# A nanobody against a Paenibacillus thioredoxin

The target is a thiol-disulfide isomerase-like thioredoxin from Paenibacillus, possibly a single domain of that protein. All structures and outcomes here are computed predictions, not experimental measurements.

Target sequence: MSVVELTSIEEIDSFIEINPLSMLYVSQEDCNVCHAIYPKLKTMLKLYPKLALARVNASQVEEITGRFLIFSVPTILIFLDGREYLREGRFVQFEQLKKQLQLLSDEV

Starting nanobody, numbered sequentially rather than by an antibody scheme: QVQLVESGGGLVRTGGSLRLSCAASGSGYTIRFTKWYRQAPGLQREWIATISRRGRAVYASSVEGRFTGSRENEETVYLYLNNLEPEDTAVYYCEVMLFGDPPSYWGQGTQVTVSS

Folding the sequences together gives this model.
């Protein structure tokens, strides 16, 4: 599974548009919680090959806070057909996320 | 142009049942997903169920086994609330996502009150 690093709002918008089911993982380098969550998320996402995953460094793409109303990291955003479907913050409820992703994967 | 109509709330005793309804009225609209949420006073809104067009459903652990979602037709989804407890007291909301890229719609909510 390859992971795309996105470095501009244009890249982010294009990624959301071209992928029917996608996730943005919004983090930054000095976030210990982000580093702890990301490996668990990657492992879980192996179960959902139709989901495209991309990372965004919030310190590098500062416009992301206004574009998607992101006020803290980590933030997980899920898009379906170009529309935000779900978001999670640092207290990720993985069982709920798995249930939702399974349902969405069956629809794309 | 699309009107979302929620119904089915009310007052019920512990152990009782209710059926909530979420209907997207308007010619030619087909519900793709229906999400159900609830919000008790002073608490954050909680996701409780998602029902797909094909009738598959997933549930939050807090309601799994007691609540059942079903699609009645292309425009209407039900949420059956069984074995209700006082902790289920909340305003229940549906959010619908339609085919054809219209905005998602939220109802005003329907109050469920469970007395001991």
């Amino acid at each position: 599974m390859s992971v795309v690093e996105l470095t501009s709002i244009e890249e982010i918008d294009s990624f959301i548009e071209i992928n029917p089911l996608s996730m943005l993982y919004v983090s930054q380098e000095d976030c210990n919680v982000c580093h702890a969550i990301y490996p668990k998320l990657k492992t879980m996402l192996k179960l959902y090959p139709k989901l495209a995953l991309a990372r965004v460094n919030a310190s590098q793409v500062e416009e992301i806070t206004g574009r998607f109303l992101i006020f803290s990291v980590p933030t997980i955003l899920i898009f379906l057909d170009g529309r935000e479907y779900l978001r999670e913050g640092r207290f990720v409820q993985f069982e709920q996320l798995k249930k939702q992703l399974q349902l969405l994967s069956d629809e794309v | 142009q699309v009107q979302l109509v929620e119904s089915g709330g009310g007052l019920v005793r512990t152990g009782g049942s209710l059926r909530l309804s979420c209907a997207a009225s308007g010619s030619g609209y087909t519900i793709r997903f229906t999400k159900w949420y609830r919000q008790a006073p002073g608490l954050q809104r909680e996701w409780i169920a998602t029902i797909s067009r094909r009738g598959r459903a997933v549930y939050a652990s807090s309601v799994e086994g007691r609540f059942t979602g079903s699609r009645e037709n292309e425009e209407t989804v039900y949420l059956y609330l069984n074995n209700l407890e006082p902790e289920d007291t909340a305003v229940y909301y549906c959010e619908v996502m339609l085919f054809g890229d219209p905005p998602s719609y939220w109802g005003q909510g329907t109050q469920v009150t469970v007395s001991s």

The starting design lies across two neighbouring parts of the target. On the strand-and-loop side, CDR1 Arg32 forms a salt bridge with target Asp81, while Lys35 and CDR3 Met97 rest against target Tyr85. On the helical side, CDR2 Thr50, Ser52 and Val58 gather around target Leu103, and framework Trp47 lies against target Gln96 and Gln100. Binder Phe33 spans both sides.

Each candidate carries substitutions in the nanobody and is compared with the reference, the best design up to that point.

1. Arg32Tyr + Tyr59Val + Ser104Arg comes out far behind in the prediction. No reliable pose emerges. Tyrosine cannot reproduce the salt bridge from Arg32 to target Asp81, and CDR3 Arg104 puts positive charge near target Arg83. Either could hurt. CDR2 Tyr59 bonds to target Lys99 through its backbone, which valine could in principle also do.

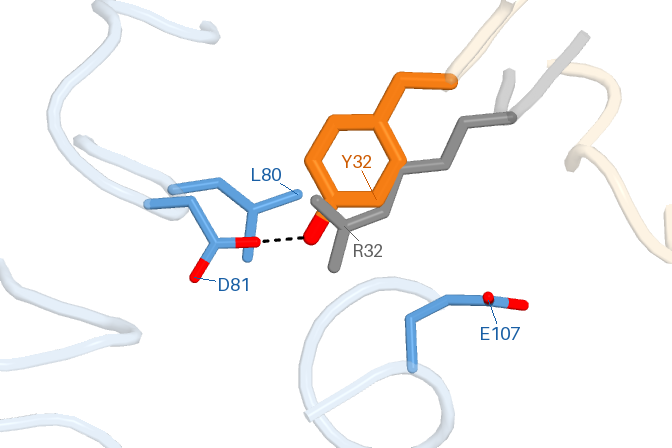
Arg32Tyr beside target Leu80, Asp81 and Glu107, with the old side chain gray, the new one orange and target residues blue. Only one of the repeated predictions is pictured each time, with dashes for its possible hydrogen bonds; the discussion ignores those that don't recur across predictions.

2. Thr50Leu + Ser52Ile + Pro102Trp also falls far behind, with no dependable model of the complex. Leucine removes the hydroxyl through which Thr50 bonds to target Gln100. Isoleucine adds bulk beside target Leu103, and tryptophan replaces a CDR3 proline whose backbone bonds to target Arg83. Their effects cannot be separated here.

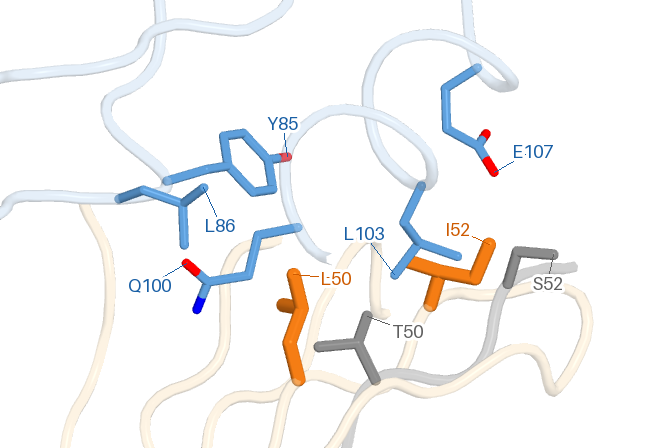
Thr50Leu and Ser52Ile near target Tyr85, Gln100, Leu103 and Glu107.

3. With Thr50Ser + Ser52Lys + Met97Phe, the prediction places the candidate behind. Ser50 hydrogen-bonds to target Tyr85 and Gln100 but gives up threonine's contact with Leu103. Lys52 adds salt bridges to target Asp106 and Glu107, and Phe97 meets Tyr85 as methionine did. The extra polar contacts bring no net gain, perhaps because exposed charges are already well solvated.

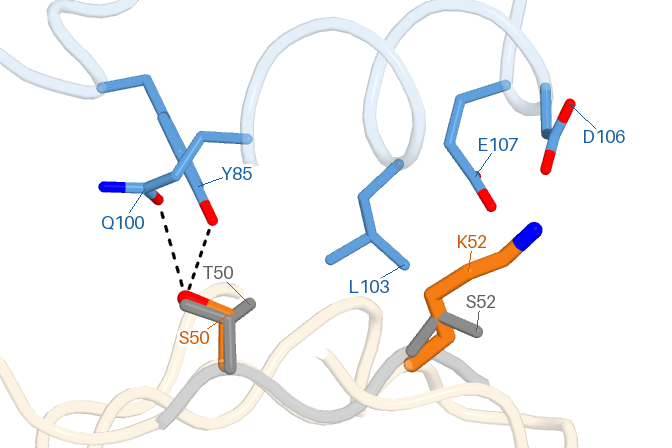
Thr50Ser and Ser52Lys with target Tyr85, Gln100, Leu103, Asp106 and Glu107.

4. Ser52Ile + Met97Trp + Ser104Lys comes out ahead in the prediction. Where methionine reached only target Tyr85, Trp97 also covers Leu80, Arg83 and Glu84. Ile52 extends its packing from target Leu103 to Glu107, while binder Phe33 loses its helix contacts and Lys104 finds no steady partner. Broader nonpolar packing is a plausible cause, and all three substitutions enter the reference.

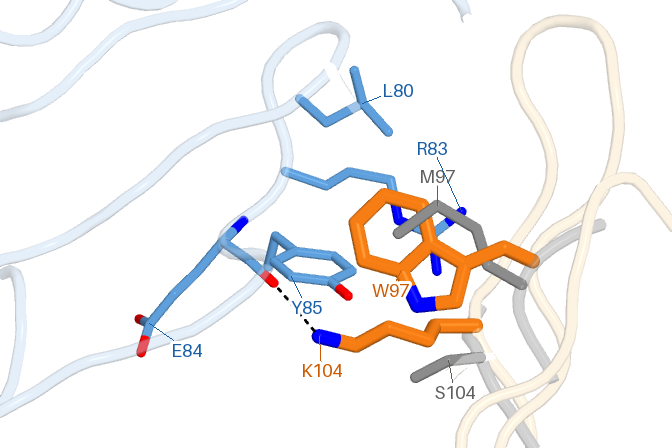
Met97Trp and Ser104Lys with target Leu80, Arg83, Glu84 and Tyr85.

5. Thr50Tyr + Val58Trp lands far behind, and its pose is uncertain. In the reference, Thr50 now bonds to target Tyr85 and touches Leu103, while Val58 fits against target Lys99, Gln100 and Leu103. Two large rings probably overfill this close approach to the helix.

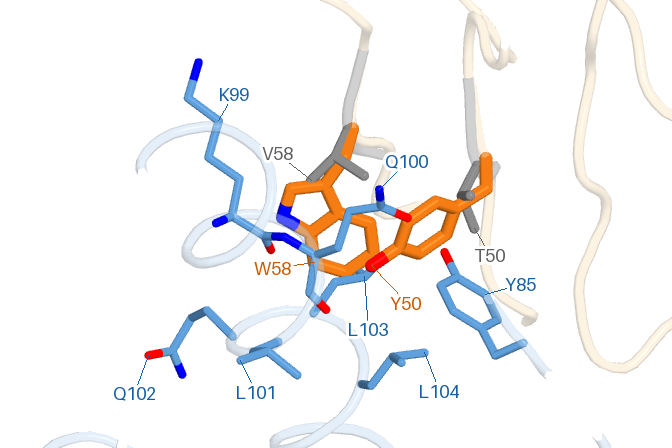
Thr50Tyr and Val58Trp, overlaid on the earlier design's pose, near target Tyr85, Lys99, Gln100 and Leu103.

6. The prediction puts Arg54Lys + Pro102Arg ahead. Neither residue at CDR2 position 54 holds a steady contact. Pro102 has been only grazing target Arg83, whereas Arg102 bonds to it through the binder backbone, suggesting an effect of loop shape more than charge. Binder Trp47 and Tyr59 also regain helix contacts. Both substitutions are kept.

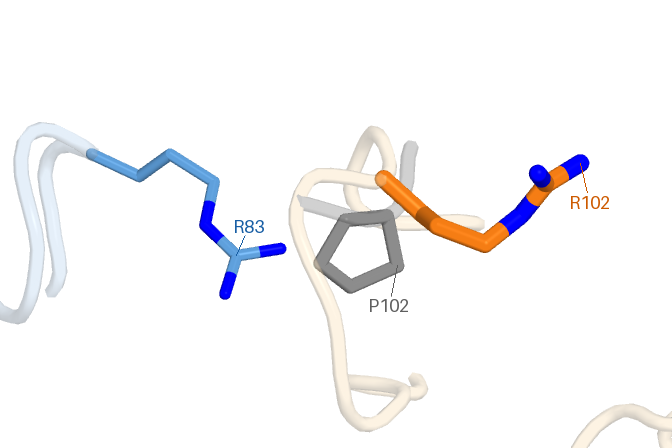
Pro102Arg beside target Arg83.

7. Arg56Ser + Lys104Asp comes out far behind. In CDR2, serine surrenders the salt bridges to target Asp106 and Glu107 and merely brushes Leu103. Asp104 loses lysine's hydrogen bond to the backbone of target Glu84 without finding another partner. Polar links thus disappear on both sides of the site.

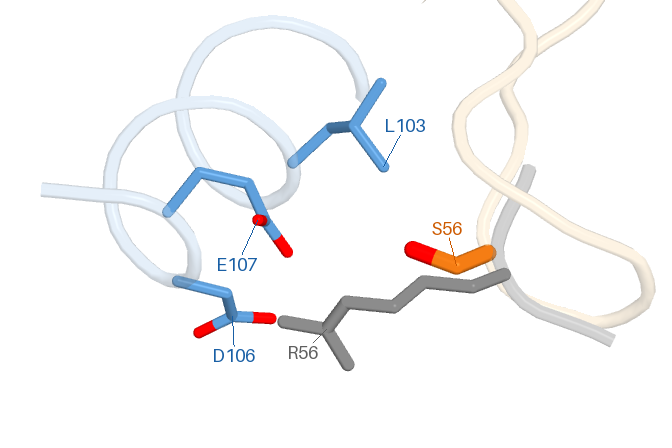
Arg56Ser near target Leu103, Asp106 and Glu107.

8. Phe33Leu + Arg56Ser + Lys104Asp moves ahead in the prediction, and all three are carried forward. Only Phe33Leu distinguishes it from candidate 7, so leucine accounts for the reversal in this background. Yet it only skims target Leu80 and Tyr85, against which phenylalanine packed. The smaller side chain may let the nanobody settle differently: Asp104 now pairs with target Arg83, and Arg32 reaches target Glu107, a former partner of Arg56.

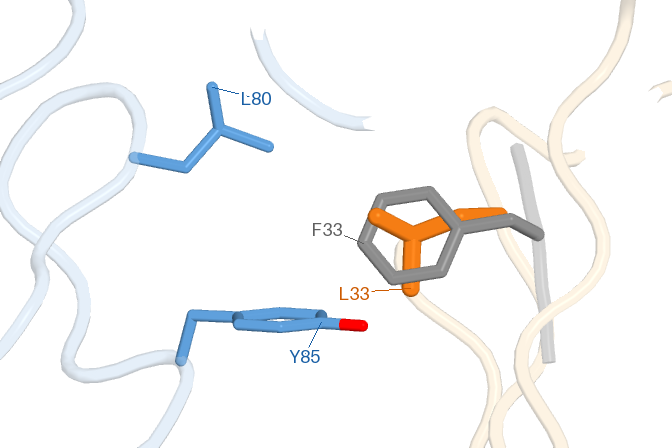
Phe33Leu beside target Leu80 and Tyr85.

9. For Leu33Asn + Arg102Lys, the predicted result is far behind, without a trustworthy pose. Asparagine brings a polar amide next to target Leu80 and Tyr85, where it may be poorly satisfied. Lysine replaces an arginine that now bonds to the backbone of target Asp81, and may not reproduce that geometry.

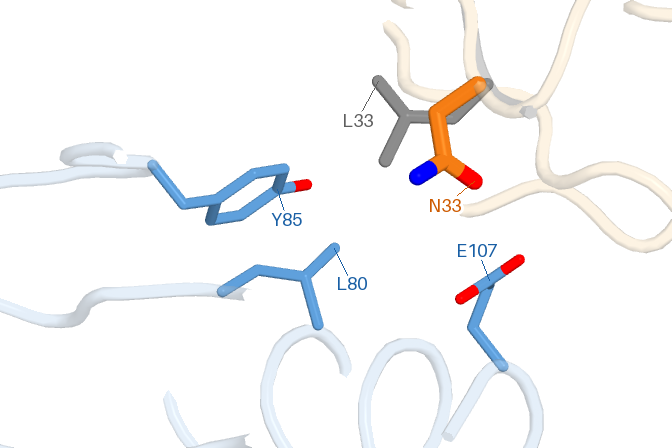
Leu33Asn, overlaid on the earlier design's pose, near target Leu80, Tyr85 and Glu107.

10. Thr34Ala + Ile52Ser + Phe99Leu comes out behind. CDR1 position 34 has no steady contact either way, and CDR3 Phe99 had only a light touch on target Glu107 to lose. Ser52 keeps target Leu103 but no longer packs against Glu107. A salt bridge between binder Glu95 and target Arg83 also goes, so the setback may have several sources.

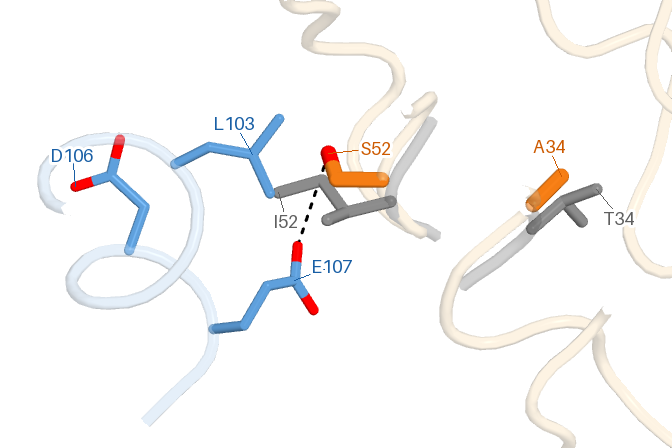
Ile52Ser and Thr34Ala with target Leu103, Asp106 and Glu107.

11. Leu33Arg + Ala57Met finishes far behind in the prediction and yields no convincing pose. Arginine places a long, charged side chain by target Leu80 and Tyr85, while methionine enlarges a CDR2 residue that just reaches target Leu103. Crowding or buried charge could be responsible.

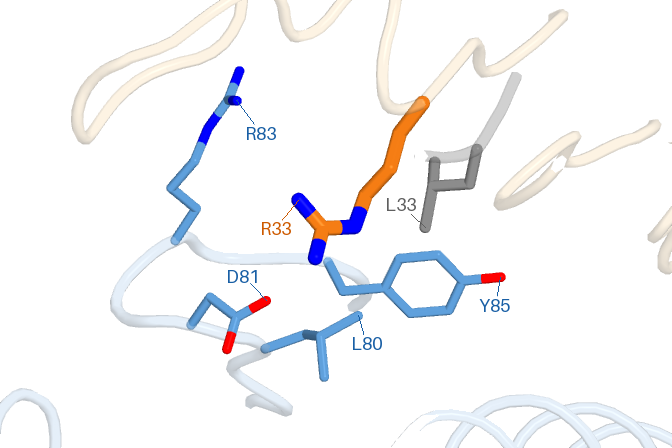
Leu33Arg near target Leu80, Asp81, Arg83 and Tyr85.

12. Val96Thr + Arg102Ser + Pro103Leu, all in CDR3, leaves the candidate behind. Position 96 loses a marginal contact with target Arg83, and Ser102 lacks arginine's bond to the target Asp81 backbone. Binder Asp101 and Leu103 gain backbone bonds to target Arg83, but these apparently do not compensate, and the Glu95 salt bridge is again lost.

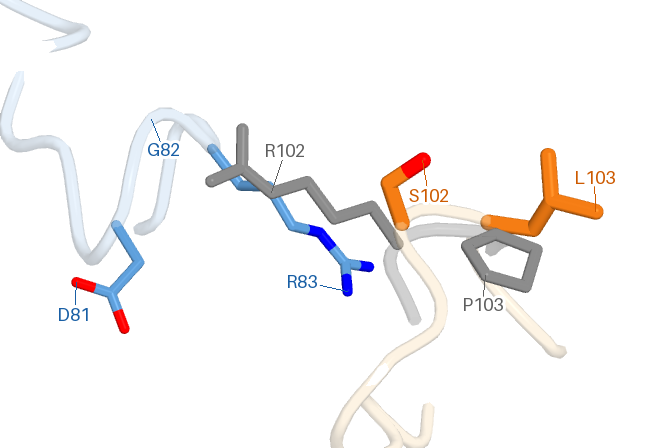
Arg102Ser and Pro103Leu with target Asp81, Gly82 and Arg83.

13. The prediction leaves Val58Trp + Phe99Tyr far behind, with no settled pose. Tyrosine only adds a hydroxyl near target Glu107, whereas tryptophan greatly enlarges the residue lying against target Lys99 and Leu103. Candidate 5 shares Val58Trp and its outcome, which suggests limited room here, though neither tests it alone.

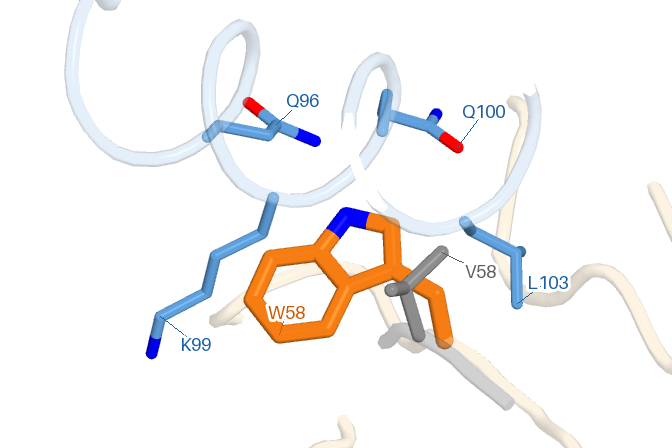
Val58Trp near target Gln96, Lys99, Gln100 and Leu103.

14. Arg32Tyr + Lys35Gln + Thr50Ile comes out far behind and cannot be placed reliably. Tyrosine forfeits the salt bridges to target Asp81 and Glu107. Glutamine shortens the side chain that bonds to the target Tyr85 backbone, and isoleucine cannot make threonine's hydrogen bond to that same residue. Any of these changes could contribute.

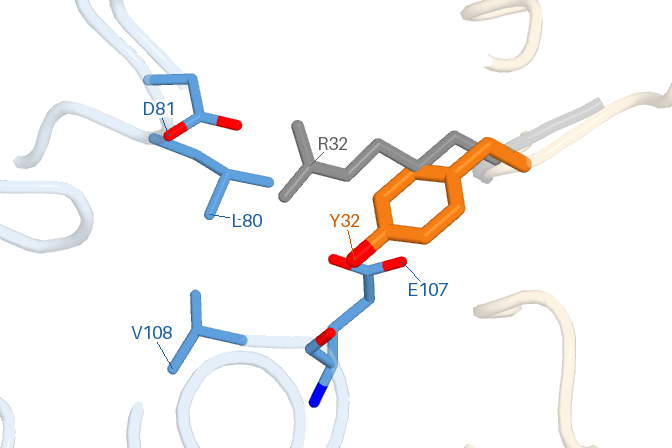
Arg32Tyr, overlaid on the earlier design's pose, near target Leu80, Asp81, Glu107 and Val108.

15. Lys35Arg + Trp97Phe + Pro103Asp ends far behind in the prediction. Arg35 preserves lysine's contacts with target Tyr85, and Asp103 gains a backbone bond to target Arg83. Phe97, however, no longer reaches target Leu80 or Glu84, and Thr50 stops packing against Tyr85. Reduced coverage of the strands is a likely contributor.

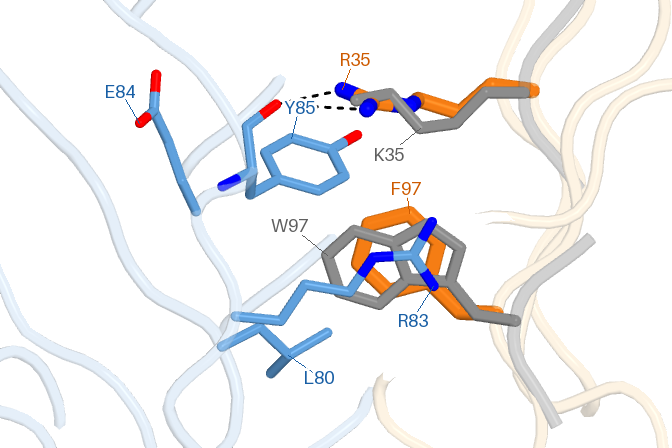
Trp97Phe and Lys35Arg with target Leu80, Arg83, Glu84 and Tyr85.

16. With Ile52Ser + Trp97Arg + Pro103Asp, the candidate comes out far behind. Arg97 trades tryptophan's broad packing for a hydrogen bond to the target Leu80 backbone. Ser52 bonds to target Glu107 and Asp103 pairs with target Arg83, but binder Arg32 and Glu95 lose their respective salt bridges to those residues. The new polar contacts seem poor compensation for the ring.

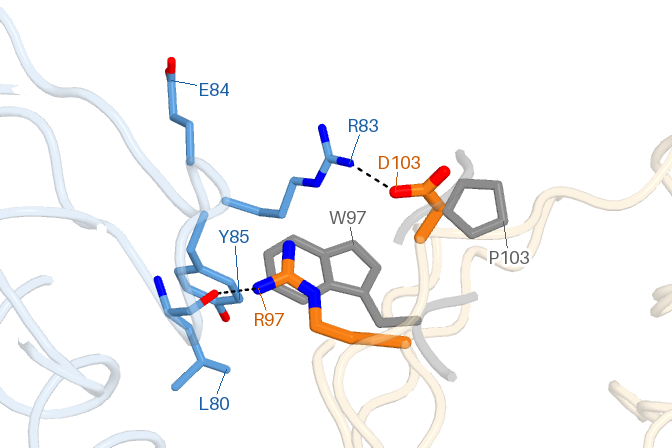
Trp97Arg and Pro103Asp with target Leu80, Arg83, Glu84 and Tyr85.

The best design overall is candidate 8, which comes out far ahead of the start and has a confidently predicted interface. It carries Phe33Leu + Ser52Ile + Arg54Lys + Arg56Ser + Met97Trp + Pro102Arg + Ser104Asp.

Final sequence: QVQLVESGGGLVRTGGSLRLSCAASGSGYTIRLTKWYRQAPGLQREWIATIIRKGSAVYASSVEGRFTGSRENEETVYLYLNNLEPEDTAVYYCEVWLFGDRPDYWGQGTQVTVSS

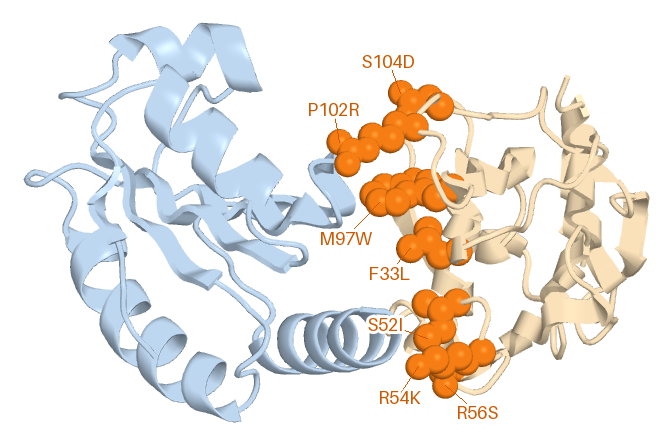
The final complex, with the target pale blue, the binder pale orange and side chains that differ from the start as orange spheres.

The predictions favor a binder that covers the target's strands and helix together, although the grouped substitutions make most single-position preferences inferences. On the strands, they favor a broad aromatic side chain, Trp97, over target Leu80, Arg83, Glu84 and Tyr85, with Lys35 and the small hydroxyl-bearing Thr50 bonding to Tyr85. Around target Leu103, they favor compact aliphatic residues, Ile52 and Val58, with Trp47 farther along the helix. Position 33 does best with a modest nonpolar side chain such as leucine.

Complementary charges surround this core: binder Arg32 meets target Asp81 and Glu107, binder Glu95 and Asp104 meet target Arg83, and binder Glu64 meets target Lys99. Lys54 and Arg102 add hydrogen bonds to the target backbone. The predictions argue against larger residues at 50 and 58, polar or charged ones at 33, removing the charge at 32, and exchanging the tryptophan's packing for additional polar contacts.